# Antibody Fv designs against a PilZ domain-containing protein

Target, a PilZ domain-containing protein from Alphaproteobacteria: MRPCVNFGSNLAYSEIRREGREDVYYRARAFGPDAKQLNFIIVNISPHGLMARCDDAFETGARIRVVLPHAGTVVADVRWALGGRIGCQFERAIDLASYYELISTMVKAK

Starting Fv, numbered sequentially along each chain: VH: EVQLVESGGGLVKPGGSLKLSCTASGFTISNSRMSWVRQTPEKRLEWVAFIITKIDYKYYPDTVKGRFTISRDNAENTLYLQMSSLKSEDTAIYYCARVKKLLPDYWGLGTTLTVSS VL: DIQMTQSPSSLSASLGGRVTITCKASQDIYNRLAWYQHKPGKGPRLLIHYSNKLQPGIPSRFSGSGSGRDYSFSISNLEPEDVATYYCLQVYMSISFGAGTKLELK

Predicted starting complex, target first:
């Protein structure tokens, strides 16, 4: 048993998953395994995954659907959930073409 | 007509620094996606920097990350590549390019960087 | 990393002839492949995007085909201005060029 492991607070894991991530604040339509709409605010994203604010509880491995601009509806596997945040990995990475359009929509012009 | 004019190339010793410039005309870089691509002496093409200027999103391959910085001056319609900790393998012709539909579709004529003892 | 293997490295052909150049990717790239022409003293010119779609103004004697990992580029009715180096470029999950193919006329 590994009761002391905090999946969402593993710094080495977080740095690996945050490599290449863009910080955003984007309210996205998202649906849990039961197809119910979630309150889902994406706070960072990469071609491979995202972190979001989400009050709903999910087990690791749960699959949610997230509607992303320019990338359509993607399936995201929950990797961790802690403190009102959820970390997900996309089942299929977002191709570079779609990803650049996506971040151009999510990130405010400077 | 779209034009891209690179400048600032030269001879630099290993470990040195150099800043390349690319002045654009016929379009506004502030609303564009821009890139630096280099051609090595072996005639290989390598992408080295990318920017979505409107949101200041910058991306680099691992070979230059931490050593090269893409930037711009919107008022001068000019793109830059600041290079530091230069190595002999950085010797190349450096092209400035506009990126449209993910692909560099207009390129300058290039400016040459030689890194040699 | 997606590696692109471009073949051949060089070739010679006669005016009016036909040549074919190939690029093989280390994984599926879903037609996110372009072809460029590069002449000394100039910047590269985009010829074909999405594996088989000609850019505006590019003659129809240039063509592309392929899917998955395997892609081909052909020039028919070769003209003197076709002397150049040709590169494939993939933009699926990263950006990488093939090594190039130098085309010469006999």
């Amino acid at each position: 048993m590994r009761p002391c492991v905090n999946f969402g607070s593993n710094l080495a894991y977080s740095e690996i998953r945050r490599e290449g991530r863009e910080d955003v604040y984007y309210r996205a339509r998202a649906f849990g395994p039961d197809a119910k709409q979630l309150n889902f605010i994406i706070v960072n994203i990469s071609p491979h995954g995202l972190m979001a604010r989400c009050d709903d509880a999910f087990e690791t491995g749960a699959r949610i659907r997230v509607v992303l601009p320019h990338a359509g509806t993607v399936v995201a596997d929950v990797r961790w959930a802690l403190g009102g945040r959820i970390g997900c990995q996309f089942e299929r990475a977002i191709d570079l073409a779609s990803y650049y359009e996506l971040i151009s929509t999510m990130v405010k012009a400077k | 007509e779209v034009q891209l004019v690179e400048s600032g190339g030269g001879l630099v010793k290993p470990g040195g620094s150099l800043k390349l410039s690319c002045t654009a005309s016929g379009f506004t870089i502030s609303n564009s996606r821009m890139s630096w691509v280099r051609q090595t002496p072996e005639k290989r093409l390598e992408w080295v920097a990318f920017i979505i200027t409107k949101i200041d999103y910058k991306y680099y391959p691992d070979t230059v990350k931490g050593r090269f910085t893409i930037s711009r001056d919107n008022a001068e319609n000019t793109l830059y590549l600041q290079m530091s900790s230069l190595k002999s393998e950085d010797t190349a012709i450096y092209y400035c390019a506009r990126v449209k539909k993910l692909l560099p579709d207009y390129w300058g004529l290039g400016t040459t960087l030689t890194v040699s003892s | 990393d997606i590696q692109m293997t471009q073949s051949p490295s060089s070739l010679s052909a006669s005016l009016g002839g036909r040549v074919t150049i190939t690029c093989k990717a280390s994984q599926d790239i879903y037609n996110r492949l372009a072809w460029y022409q590069h002449k000394p003293g100039k910047g590269p010119r985009l010829l074909i995007h999405y594996s088989n779609k000609l850019q505006p103004g590019i003659p129809s004697r240039f063509s592309g085909s392929g899917s998955g990992r395997d892609y081909s580029f052909s020039i028919s009715n070769l003209e003197p201005e076709d002397v150049a180096t040709y590169y494939c470029l993939q933009v699926y999950m990263s950006i990488s060029f093939g090594a190039g193919t130098k085309l010469e006329l006999k």

All structures and binding effects described here are computed, not measured.

## Design 1: light-chain Y30R

With light-chain Y30R, predicted binding is unchanged. The CDR-L1 tyrosine rests against target R92, and the arginine replacing it brings a positive charge near that same residue. The model tolerates this pairing of like charges, but the starting Fv remains the parent sequence.

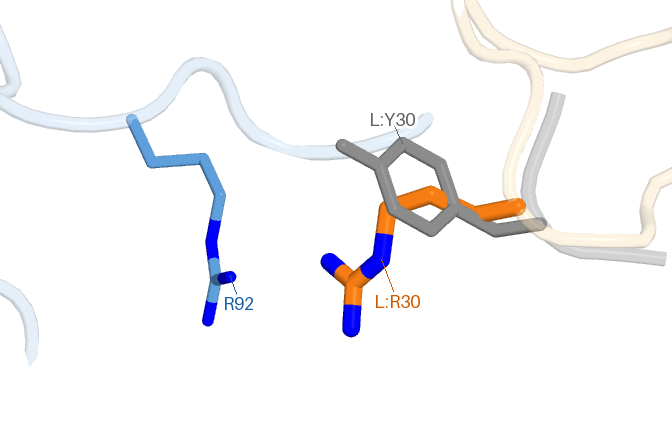
Light-chain Y30R beside target R92, with the old side chain in gray, the new one in orange and target residues in blue. These views use one predicted model apiece and draw its polar contacts as dashes; some don't hold up in repeat predictions, and the text doesn't count them.

## Design 2: heavy-chain Y57F, light-chain S94Y

Heavy-chain Y57F with light-chain S94Y gives a large predicted loss, and the Fv cannot be placed reliably. In the parent sequence, heavy-chain Y57 in CDR-H2 lies against target E22, Y100 and I103, while light-chain S94 in CDR-L3 only grazes target L96. Removing a hydroxyl near the glutamate or adding a bulky ring near the leucine could be responsible.

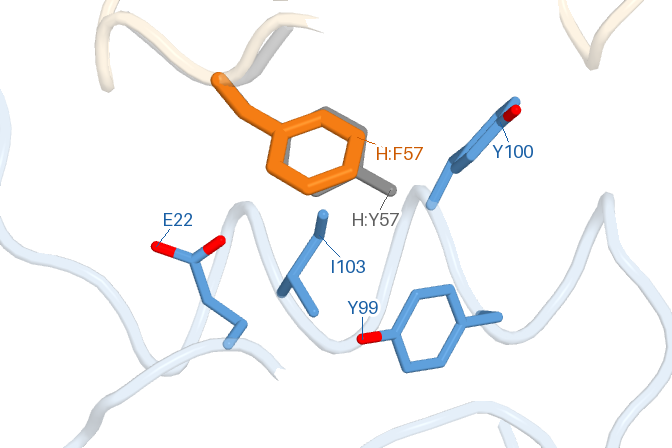
Heavy-chain Y57F overlaid on the parent pose, with target E22, Y99, Y100 and I103.

## Design 3: heavy-chain I52L and I55V, light-chain Y92F

Combining heavy-chain I52L and I55V with light-chain Y92F makes the Fv much less likely to bind, by the model. The two CDR-H2 isoleucines normally cover target Y100, I103 and V107. Light-chain Y92 in CDR-L3 leans on target D95 and forms a backbone hydrogen bond with target L96. Each mutation is chemically mild, yet together they leave no dependable binding mode.

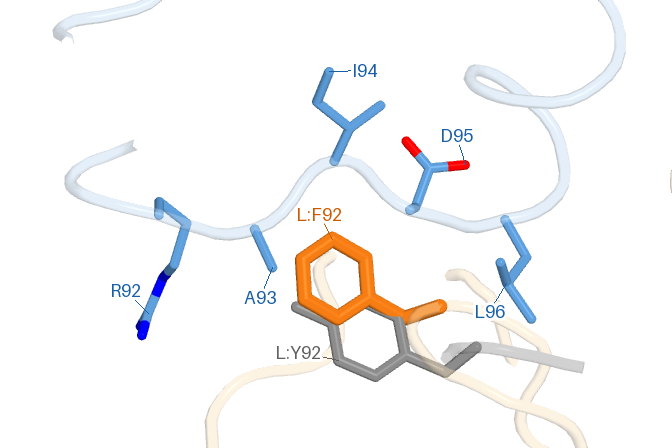
Light-chain Y92F near target R92, A93, I94, D95 and L96.

## Design 4: light-chain Y92D and M93S

Light-chain Y92D and M93S reduce predicted binding. The aspartate keeps the backbone hydrogen bond to target L96 but gives up the ring's contact with target D95. The serine only brushes target L96, whereas methionine spans target A93, I94 and D95. Heavy-chain contacts with target I103 and S104 also drop away. Shorter side chains probably leave the target loop poorly covered.

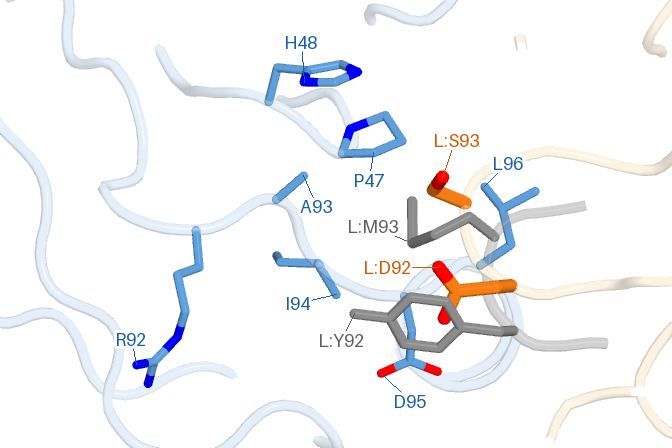
Light-chain Y92D and M93S with target P47, H48 and the stretch from R92 to L96.

## Design 5: heavy-chain R33N

Heavy-chain R33N makes no difference to predicted binding. The CDR-H1 arginine touches target Y100, forms a salt bridge with target E101 and hydrogen-bonds to target S104. Asparagine holds none of these contacts, and the Fv settles in a different position. The salt bridge thus appears dispensable, though the mutation is not kept.

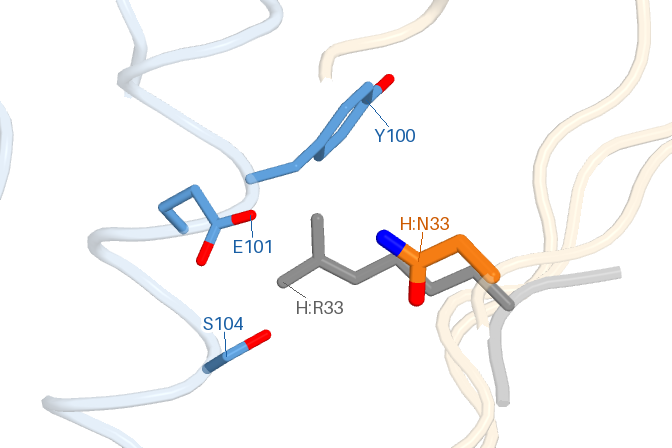
Heavy-chain R33N facing target Y100, E101 and S104.

## Design 6: heavy-chain Y57L and L102G, light-chain Y30E

Heavy-chain Y57L and L102G plus light-chain Y30E sharply reduce predicted binding, leaving the complex uncertain. Heavy-chain L102 in CDR-H3 sits against L96, A97 and Y100 of the target helix, and glycine has no side chain to fill that space. The rings that meet target E22 and R92 disappear too, so no single cause can be assigned.

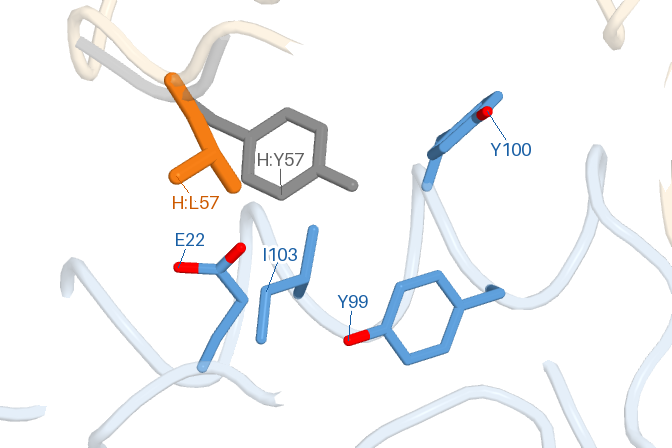
Heavy-chain Y57L with target E22, Y99, Y100 and I103.

## Design 7: light-chain Y92K

Light-chain Y92K produces a large predicted loss. Lysine might in principle pair with target D95, but the model finds no convincing arrangement for the complex. Since this is the only mutation, the tyrosine's fit against target D95 seems to matter more than a complementary charge.

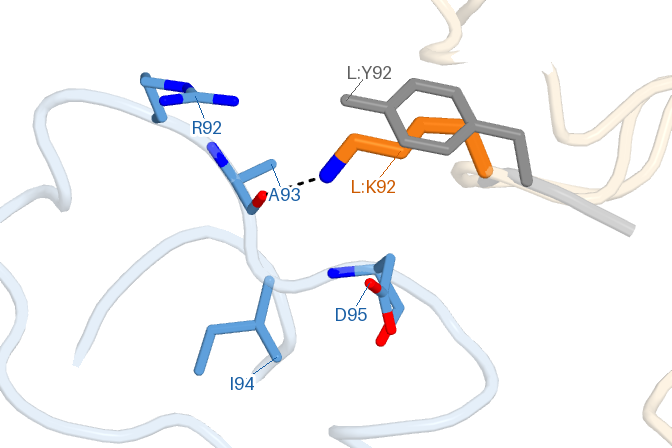
Light-chain Y92K near target R92, A93, I94 and D95.

## Design 8: heavy-chain I55L

After heavy-chain I55L, the Fv is about as likely to bind as before, by the model. Leucine keeps the contact with target V107 and trades target I103 for S104. As the Fv repositions, heavy-chain Y57 hydrogen-bonds to target E22 and heavy-chain Y59 takes over its contact with target Y100. These exchanges appear to balance, and the parent sequence stays.

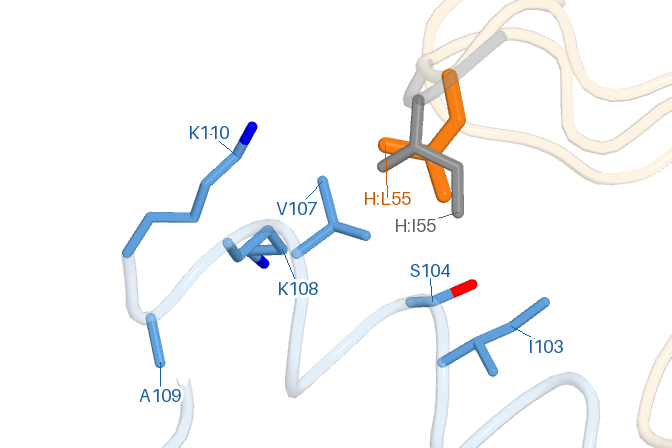
Heavy-chain I55L with target I103, S104 and V107 through K110.

## Design 9: heavy-chain D56M, light-chain I95Y

For heavy-chain D56M with light-chain I95Y, predicted binding falls steeply and no reliable complex emerges. Heavy-chain D56 in CDR-H2 only skims target K110, while light-chain I95 in CDR-L3 sits against target L96. A tyrosine may crowd that leucine, although the methionine could also contribute.

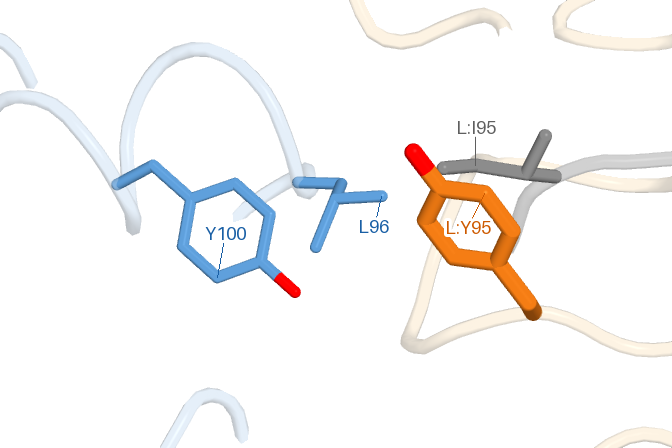
Light-chain I95Y beside target L96 and Y100.

## Design 10: heavy-chain F50Q and D56G

Heavy-chain F50Q and D56G leave predicted binding essentially unchanged. Neither new CDR-H2 residue stays in touch with the target, so the phenylalanine's contact with target Y100 is gone. Heavy-chain I52 and I55 move their contacts from target Y100 and I103 toward S104 and A109, and heavy-chain Y57 hydrogen-bonds to target E22, which may compensate. The pair is not carried forward.

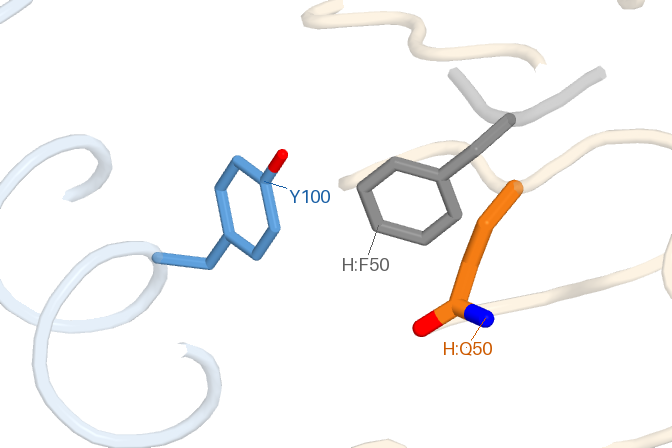
Heavy-chain F50Q next to target Y100.

## Design 11: light-chain Y92R

Light-chain Y92R is a predicted loss. Arginine preserves the tyrosine's contacts and adds a salt bridge to target D95 and a hydrogen bond to the backbone of target A93. However, it also approaches the positive target R92, and light-chain M93 loses touch with target D95. Those costs may outweigh the new bonds. As with lysine, a positive charge does not substitute for the tyrosine.

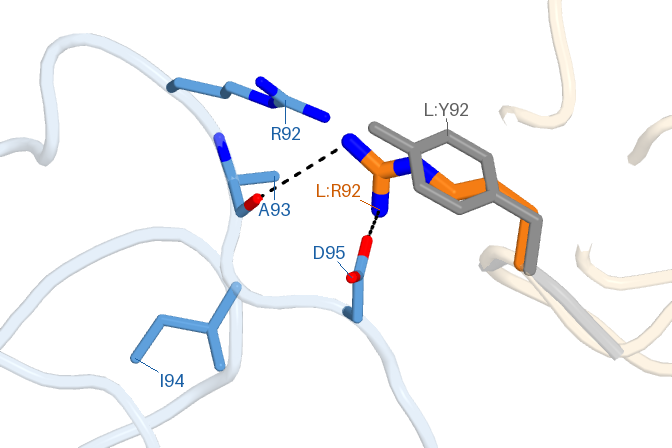
Light-chain Y92R among target R92, A93, I94 and D95.

## Design 12: heavy-chain F50W and I55A, light-chain Y30F

With heavy-chain F50W and I55A and light-chain Y30F, the Fv is far less likely to bind, by the model, and its placement is unresolved. Tryptophan adds bulk beside target Y100, alanine removes most of the side chain covering target I103 and V107, and phenylalanine drops a hydroxyl near target R92. Their effects cannot be separated.

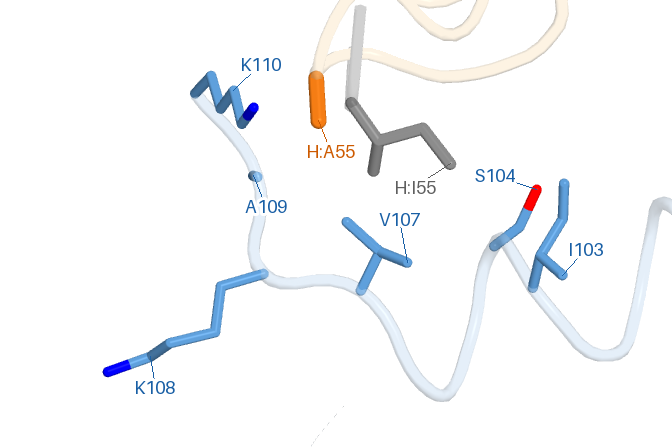
Heavy-chain I55A overlaid on the parent pose, with target I103, S104 and V107 through K110.

## Design 13: heavy-chain R33F and F50D, light-chain Y92V

Heavy-chain R33F and F50D together with light-chain Y92V cause a large predicted loss, with no trustworthy structure to inspect. All three residues touch the target in the parent sequence. Aspartate beside the ring of target Y100 is a plausible liability, as is valine in place of the tyrosine on target D95, but no mutation is isolated.

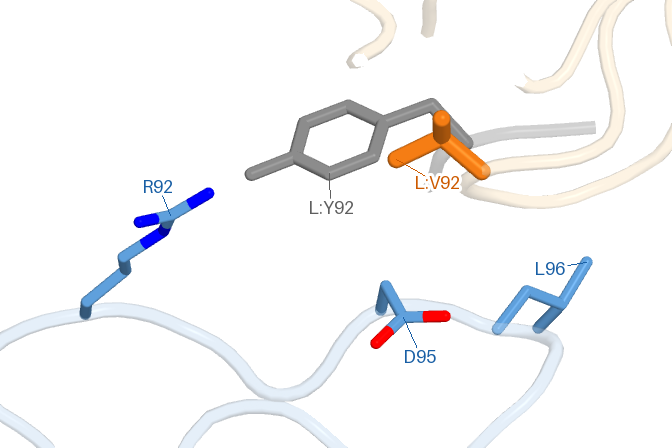
Light-chain Y92V overlaid on the parent pose, with target R92, D95 and L96.

## Design 14: heavy-chain K101R, light-chain M93L

Heavy-chain K101R with light-chain M93L yields a predicted gain. The CDR-H3 lysine has no lasting hold on the target, whereas arginine reaches target A97 and hydrogen-bonds to target S98. Leucine retains only target A93 of the methionine's partners, while light-chain R32 in CDR-L1 now lies against its salt-bridge partner, target D95. Either mutation may be the helpful one, and both enter the parent sequence.

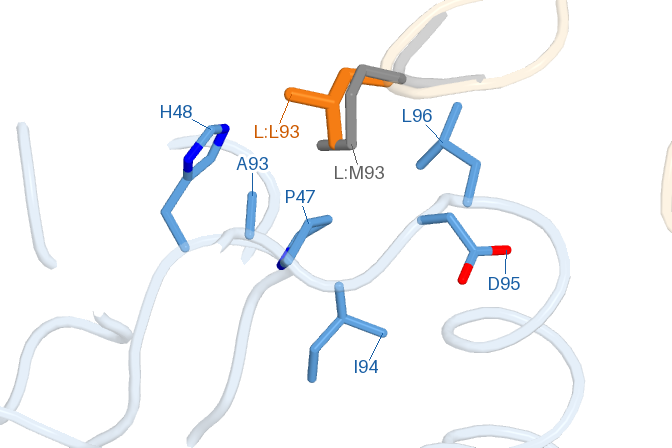
Light-chain M93L with target P47, H48 and A93 through L96.

## Design 15: heavy-chain R101V, light-chain Y30D and R32F

Heavy-chain R101V plus light-chain Y30D and R32F greatly reduce predicted binding, and the model cannot settle on a complex. Valine cannot make the arginine's hydrogen bond to target S98, and phenylalanine cannot form a salt bridge with target D95. Removing positive charges and adding an aspartate near this acidic residue may be unfavorable, even with target R92 nearby.

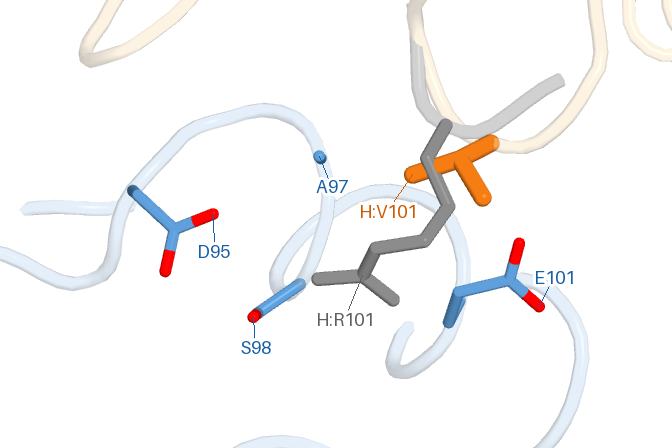
Heavy-chain R101V overlaid on the parent pose, with target D95, A97, S98 and E101.

## Design 16: heavy-chain L102V

With heavy-chain L102V, predicted binding is improved. Valine meets the same target residues as leucine: L96, A97 and Y100. Light-chain I95 regains contact with target L96, while heavy-chain R101 lets go of target A97 and S98. The smaller side chain may seat the helix more snugly, though the contacts alone do not explain the gain. The mutation joins the parent sequence.

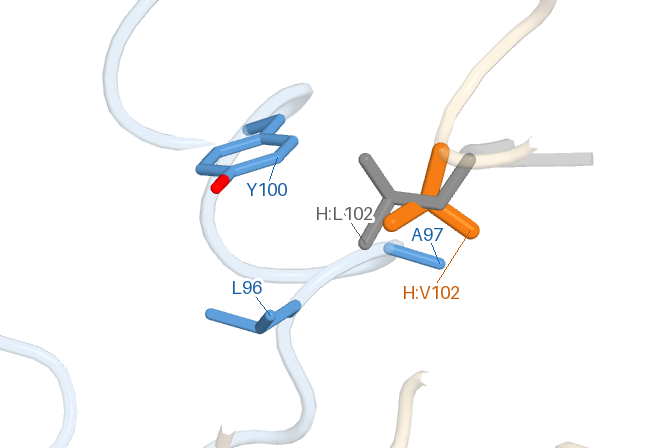
Heavy-chain L102V against target L96, A97 and Y100.

## Design 17: heavy-chain R33F, K54R and Y57R

Heavy-chain R33F, K54R and Y57R make the Fv more likely to bind, by the model. Heavy-chain F33 lies along target Y100, E101 and S104, replacing polar bonds with ring contact. Heavy-chain R54 in CDR-H2 keeps the lysine's contact with target A109 and backbone bond to target K110. It adds hydrogen bonds to the target S104 side chain and the backbone of target S104 and V107, where the helix ends.

Heavy-chain R57 leaves target Y100 and I103, forming a salt bridge with target E22, a hydrogen bond to the target D23 backbone and a contact with target V107. Heavy-chain Y59 also engages target E22 and Y100. The arginines seem well suited to these oxygen-rich sites, but credit belongs to the set, which becomes part of the parent sequence.

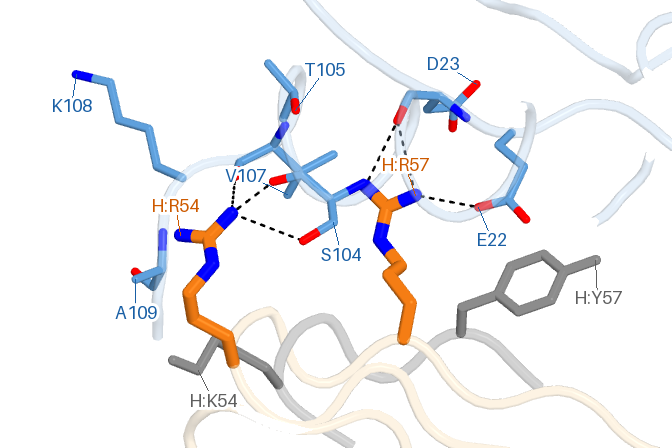
Heavy-chain K54R and Y57R with target E22, D23, S104, T105 and V107 through A109.

## Design 18: heavy-chain R57Y, light-chain Y92L

Heavy-chain R57Y with light-chain Y92L brings a large predicted loss. The restored tyrosine returns to target E22, Y100 and I103, but the salt bridge and the bond to target D23 vanish, along with the heavy-chain Y59 contacts. Light-chain L92 keeps the backbone bond to target L96 but no longer touches target D95. Either side could account for the drop, and neither mutation is kept.

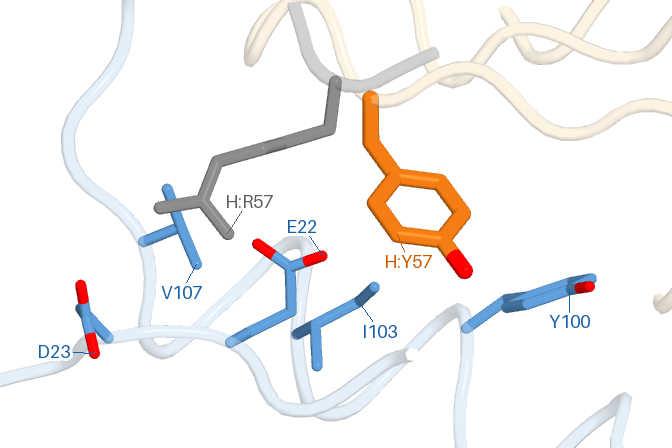
Heavy-chain R57Y with target E22, D23, Y100, I103 and V107.

## Final sequence

Design 17 is the best overall, carrying heavy-chain R33F, K54R, Y57R, K101R and L102V and light-chain M93L. Its predicted binding is much improved over the starting Fv, and its interface is modelled with confidence.

Final Fv: VH: EVQLVESGGGLVKPGGSLKLSCTASGFTISNSFMSWVRQTPEKRLEWVAFIITRIDRKYYPDTVKGRFTISRDNAENTLYLQMSSLKSEDTAIYYCARVKRVLPDYWGLGTTLTVSS VL: DIQMTQSPSSLSASLGGRVTITCKASQDIYNRLAWYQHKPGKGPRLLIHYSNKLQPGIPSRFSGSGSGRDYSFSISNLEPEDVATYYCLQVYLSISFGAGTKLELK

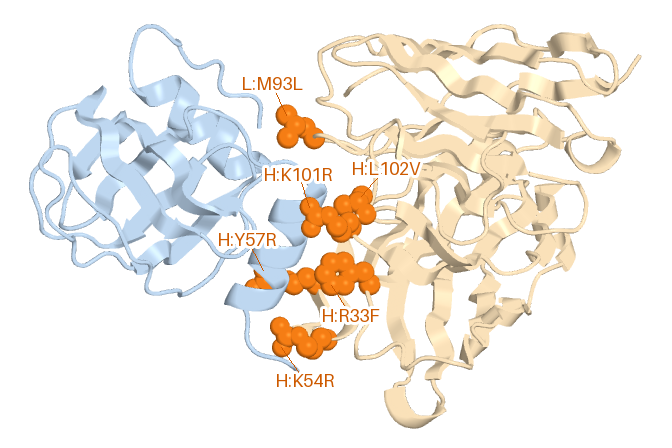
The final complex, with the target in pale blue, the Fv in pale orange and side chains that differ from the start as orange spheres.

## What the target wants from a binder

The predictions favor nonpolar cover along the target helix, centered on Y100 and extending to L96, A97, I103 and S104. Heavy-chain F33, F50, I52, I55 and V102 provide it. Valine does better than leucine at heavy-chain 102, and a salt bridge to target E101 appears unnecessary.

Around that core, the model favors arginines: heavy-chain R54 at the end of the helix, heavy-chain R57 with Y59 at target E22, and light-chain R32 at target D95. Heavy-chain R101 and light-chain L93 add contacts with target A97 and A93. Support for these residues comes from combined mutations, so their individual value is uncertain.

Light-chain 92 is best left as tyrosine. Every design replacing it shows a predicted loss, including lysine and arginine alone. The predictions also caution against stripping side chains from heavy-chain 55 or 102 and adding bulk at light-chain 94 or 95, although those changes appear only alongside others.